Engineer: The target is a RiboL-PSP-HEPN domain-containing protein from Gammaproteobacteria.

Target sequence: MPLSRVKRSKIHRLKPVSTNFLHISQGVVTEDINKIQRGLYYVHLYSALEKTTNEIIERVLLIISSFKVKYEHYIAEFNTISLSAQMMSYKAAAKDKAWLKSHDLFTTMCSSEEAKINETFFAASLQNVWFDTIQNLLKCFGVPTFEDTDGSLKTALNEVVDNRNAVAHGRISAEVIGERHRFDVLRARTESVNDILDTLITKYEKYIMDLEFIKPQYRPLYASHLDKFTTPAQ

Starting minibinder: DDDDDDELTNILKKLISQLIKLGKKAGLSDEELKEFRDALYAILYDFSENDRDDDDFFYVTNELFELFKSYLKKR

All structures and binding outcomes here are computed, not measured.

In the first trial, does K25M+D54N help or hurt?

Analyst: It hurts predicted binding. In helix 1, binder Lys25 loses its salt bridge to target Asp32. In helix 3, Asn54 still rests against target Ser47 and removes a like-charge clash with Glu50, but that apparently cannot compensate.

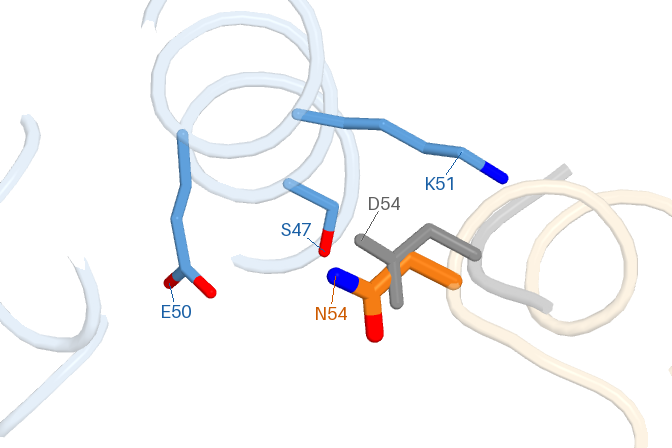
D54N near target Ser47, Glu50 and Lys51, with the old side chain gray, the new one orange and target residues blue. Throughout, dashed lines are the polar contacts of just the one model drawn; the discussion ignores those that don't recur across predictions.

Engineer: Does L22K+N62T outperform the reference, our best design so far?

Analyst: No, it is predicted to underperform. Binder Leu22 lies against target Val29, Asp32 and Ile33. Lysine instead bridges to Asp32 and Glu175 and touches Ile36, while binder Lys25 loses its bridge. Thr62 drops a faint contact with target Gln37. The new charge pairs may not repay the lost hydrophobic contact.

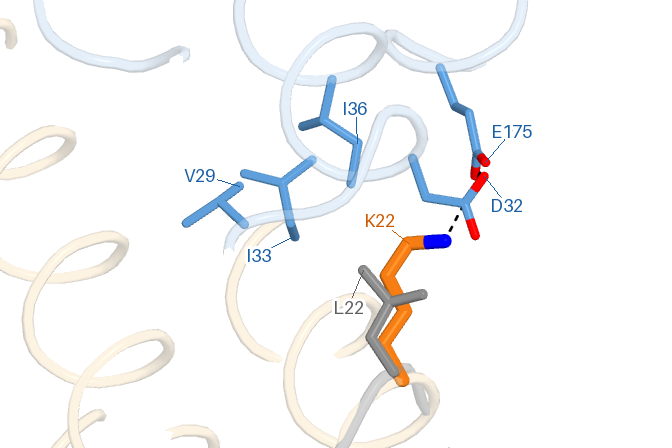
L22K among target Val29, Asp32, Ile33, Ile36 and Glu175.

Engineer: What does E7D+L19M+F57Q+F68K do to binding?

Analyst: It hurts badly in the prediction, leaving no reliable placement for the binder. Its Glu7 normally pairs with target Arg164, Leu19 grazes Ile33, Phe57 meets Val43, and Phe68 covers Val29 and Ile33. Shortening the acid and making both rings polar could each contribute.

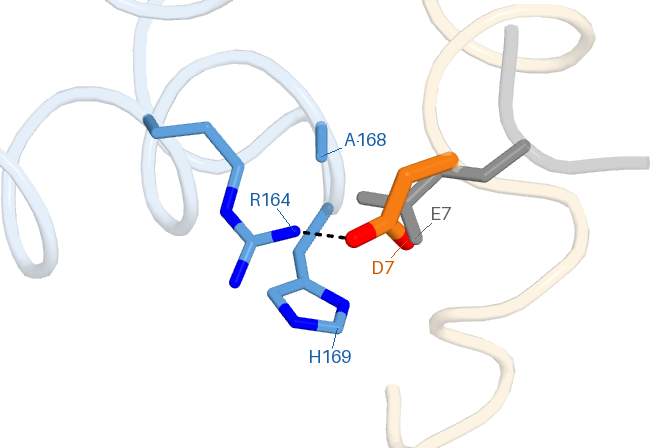
E7D beside target Arg164, Ala168 and His169.

Engineer: Is K14R+L72I harmful or helpful to the complex?

Analyst: Helpful, as modelled, so it becomes the reference. Binder Lys14 only skims the target, whereas arginine hydrogen-bonds to the backbone of Val167 and Ala168 and rests against Gly170. Ile72 gives up a faint touch on target Val29. Arginine's multiple hydrogen-bond donors are the likelier cause, though neither change is isolated.

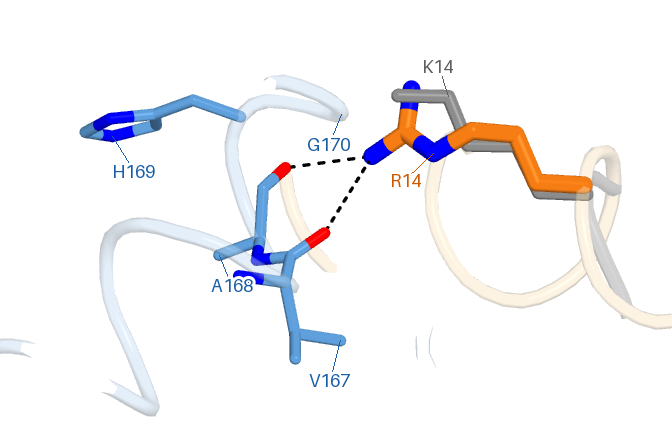
K14R beside target Val167, Ala168, His169 and Gly170.

Engineer: With F58W+F68E as the only difference, would binding stay the same?

Analyst: No, it is expected to decrease. Binder Trp58 keeps target Pro16 and His44 but swaps Val17 for Asn20. Glu68 retains target Ile33 and loses Val29. A charge probably suits that hydrophobic patch poorly.

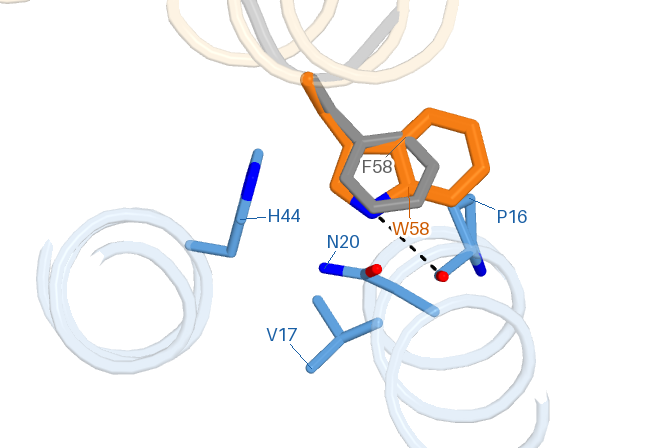
F58W among target Pro16, Val17, Asn20 and His44.

Engineer: Does E7A+R14K+L15I+K25T help or hurt?

Analyst: It greatly hurts predicted binding. Ala7 loses the bridge to target Arg164, Lys14 the backbone hydrogen bonds, and Thr25 the bridge to target Asp32. Ile15 keeps leucine's contact with target Leu40. Binder Asp4 picks up Arg164, seemingly too little to offset those polar losses.

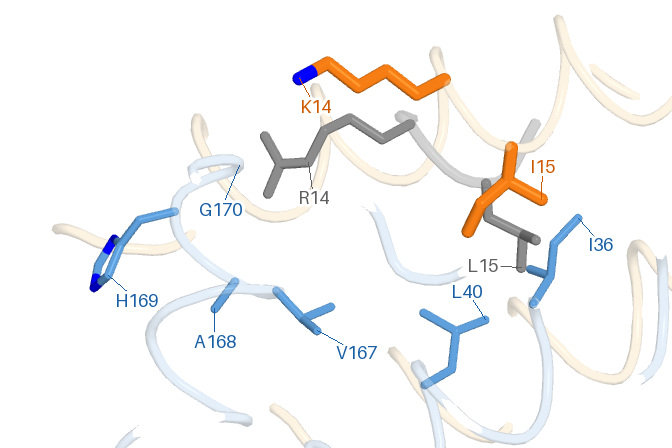
R14K and L15I near target Leu40 and Val167 through Gly170.

Engineer: Does D4R+F58W+F65I+K69I outperform the reference?

Analyst: Yes, it is predicted to, and all four changes carry forward. Unlike the aspartate, binder Arg4 engages the target, through Glu50 and the Gln127 backbone, though it sits near positive Arg164. Trp58 now lies against target Phe21, Gln37, Leu40, Tyr41 and His44. Ile65 keeps only Gln37, surrendering Ile33, Ile36 and Leu40, and Ile69 brushes Ile24 and Gln26.

Tryptophan sits differently here than in the F58W+F68E trial. Perhaps shrinking residue 65 makes room for it, but no single change can take the credit.

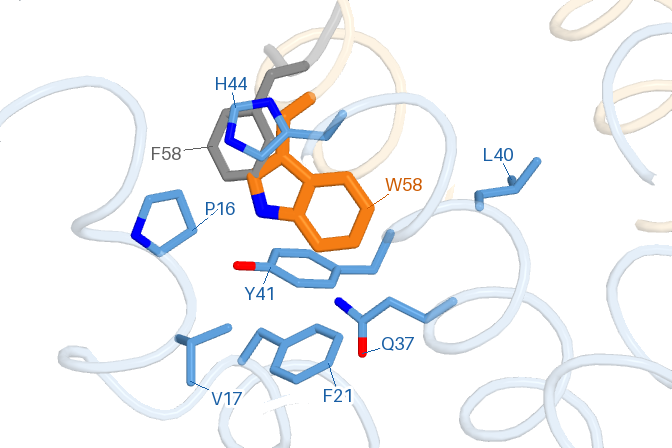
F58W with target Pro16, Val17, Phe21, Gln37, Leu40, Tyr41 and His44.

Engineer: What does V60T+K73E do to binding?

Analyst: It neither helps nor hurts in the model, so the reference stands. Binder residue 60 has no stable target contact either way, and Glu73 loses only a glancing one with target Gln26.

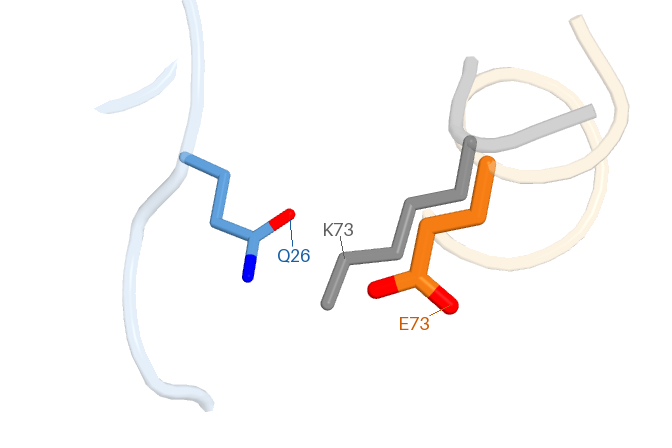
K73E near target Gln26.

Engineer: Is R14F+L15Y+L19R+K25L harmful or helpful?

Analyst: Very harmful, with no dependable complex predicted. Phenylalanine's side chain cannot make binder Arg14's hydrogen bonds. Tyr15 and Arg19 put larger, more polar groups where leucines meet target Leu40 and skim Ile33. Leu25 replaces a lysine that now only grazes target Asp32. Their separate effects are unknown.

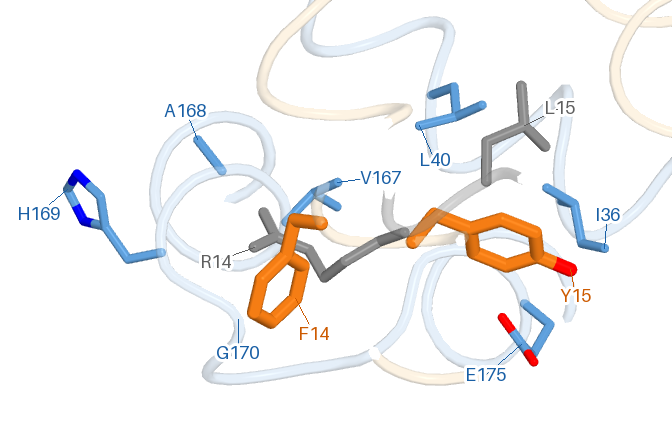
R14F and L15Y near target Ile36, Leu40, Val167 through Gly170, and Glu175.

Engineer: Would binding stay the same with L15F+Q18S+W58M+Y59D?

Analyst: No, it is expected to fall sharply. Binder Phe15 adds target Ile36 to Leu40, but the short Ser18 loses glutamine's hydrogen bond to Glu175 and most of its Ile36 contact. Met58 reaches only target His12 and His44, probably a poor substitute for the broad ring. Residue 59 skims His12 as before.

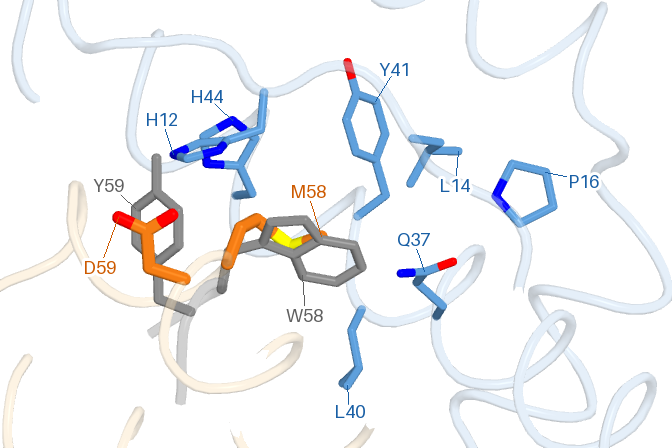
W58M and Y59D near target His12, Gln37, Leu40, Tyr41 and His44.

Engineer: Does L15F+Q18H+T61L+F68L help or hurt?

Analyst: It hurts predicted binding. Binder His18 keeps target Ile36 but loses the Glu175 hydrogen bond, and Leu68 loses Val29 and only brushes Ile33. Phe15 and Leu61 both meet target Leu40 while Trp58 loses it, so the bulkier pair may crowd the tryptophan.

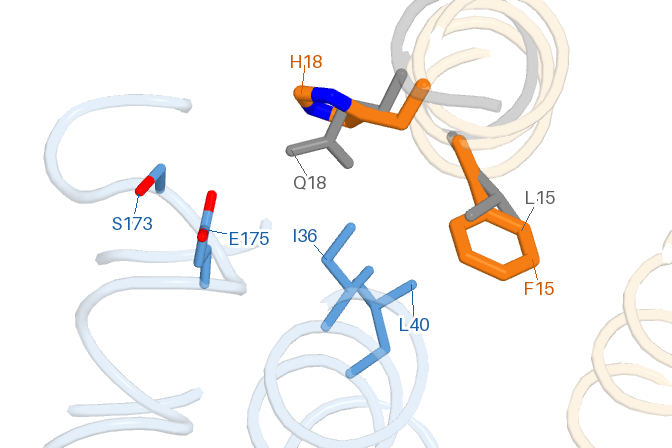
L15F and Q18H near target Ile36, Leu40, Ser173 and Glu175.

Engineer: Does Y59D+K73E outperform the reference?

Analyst: No, they are predicted to perform alike. Binder Asp59 drops a faint contact with target His12, and Glu73 grazes Ser25 instead of Gln26. Y59D therefore probably contributes little to the earlier sharp fall.

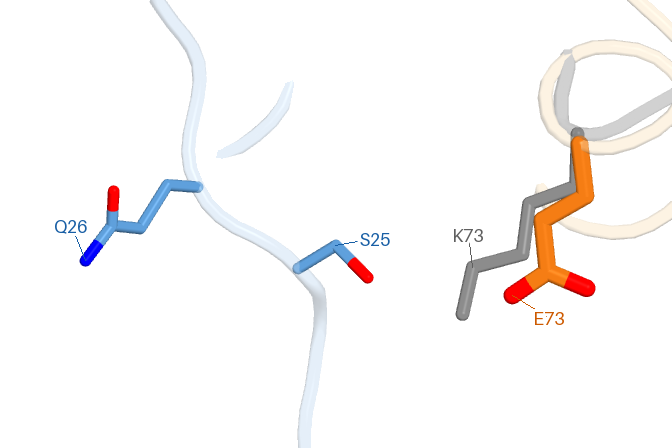
K73E near target Ser25 and Gln26.

Engineer: What does E66D+F68L do to binding?

Analyst: Neither help nor harm is predicted. Binder Asp66 loses a slight touch on target Ile24. Leu68 holds target Ile33, while binder Lys25 takes over Val29. A smaller hydrophobic residue seems adequate at 68.

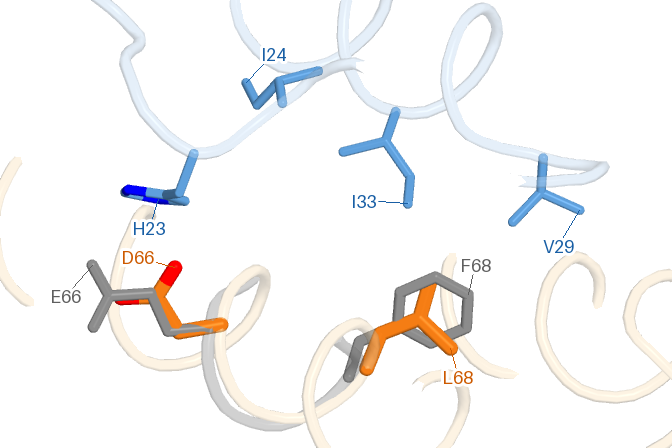
F68L and E66D near target His23, Ile24, Val29 and Ile33.

Engineer: Is R4E+F36L harmful or helpful?

Analyst: Roughly neutral, as computed. Binder Glu4 loses arginine's links to target Glu50 and Gln127, and residue 36 in helix 2 has no lasting target contact either way. Those links appear dispensable, perhaps because repulsion from target Arg164 offsets them.

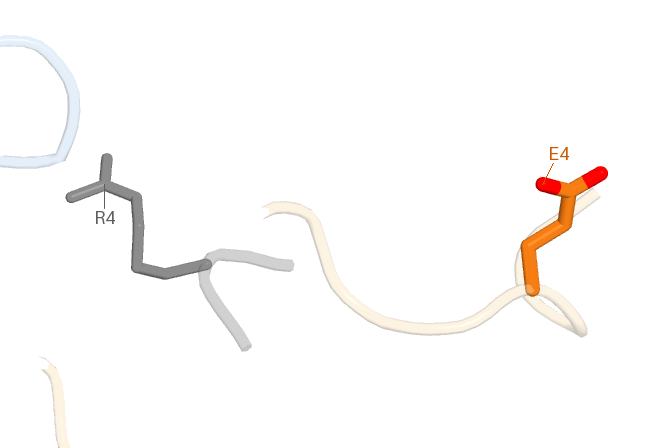
R4E with the old binder laid onto the new pose and no target residue close enough to draw.

Engineer: Would binding stay the same with Y59Q+N62L?

Analyst: Yes, it is expected to. Binder Gln59 leaves target His12, and Leu62 trades asparagine's hydrogen bond to Gln37 for hydrophobic contact with target Leu22, plausibly an even exchange.

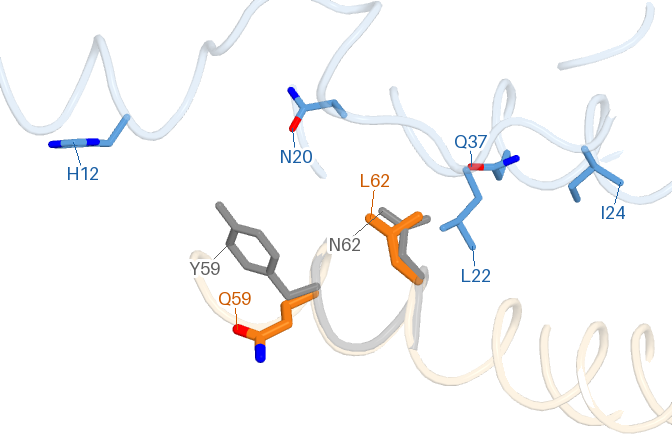
N62L and Y59Q near target His12, Asn20, Leu22, Ile24 and Gln37.

Engineer: Does T9I+L15F+Y45N+W58M help or hurt?

Analyst: It hurts predicted binding greatly. Binder residues 9 and 45 make no stable target contact before or after. Phe15 again adds target Ile36, while Met58 keeps Tyr41 and His44 but loses Phe21, Gln37 and Leu40. Both trials combining L15F and W58M fall sharply, which implicates the pair without separating them.

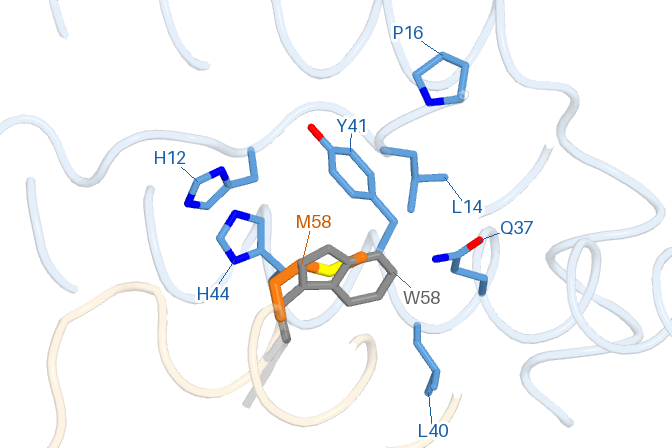
W58M near target Gln37, Leu40, Tyr41 and His44.

Engineer: Which design is best overall?

Analyst: The one carrying D4R+K14R+F58W+F65I+K69I+L72I. It has a confidently modelled interface and is predicted to bind far better than the start.

Final sequence: DDDRDDELTNILKRLISQLIKLGKKAGLSDEELKEFRDALYAILYDFSENDRDDDDFWYVTNELIELFISYIKKR

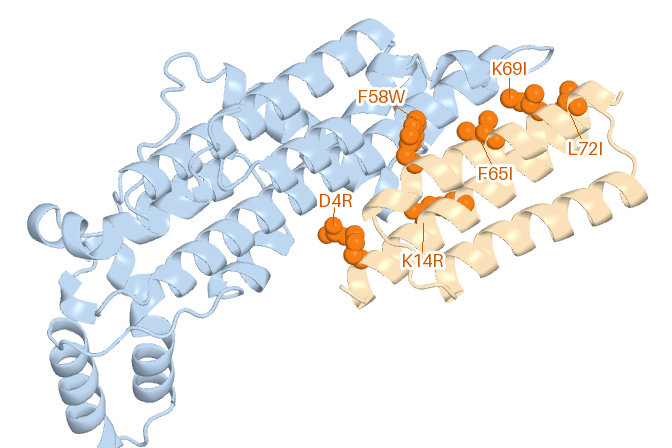
The final complex, with the target pale blue, the binder pale orange and side chains that differ from the start as orange spheres.

Engineer: What does this target want from a binder?

Analyst: On binder helix 1, the predictions favor Glu7 against target Arg164, Arg14 against the Val167 and Ala168 backbone, and Gln18 reaching Glu175. Hydrophobic Ile11, Leu15 and Leu22 cover target Val43, Leu40 and Ile33, respectively.

On helix 3, they favor tryptophan at 58, alongside the smaller Ile65, to span target Phe21, Gln37, Leu40, Tyr41 and His44. Phe57 covers Val43, and residue 68 needs a hydrophobic side chain for Ile33. Binder Asp53 and Asp55 complement target Lys51 and Arg13, though neither is varied.

Binder positions 4, 36, 59, 60, 62, 66 and 73 appear tolerant. The predictions argue against charges at 22 or 68, aromatic rings at 15, methionine at 58, and removing the polar contacts at 7, 14 and 18, or Lys25 near target Asp32. Since changes always come in groups, each single-position preference remains an inference.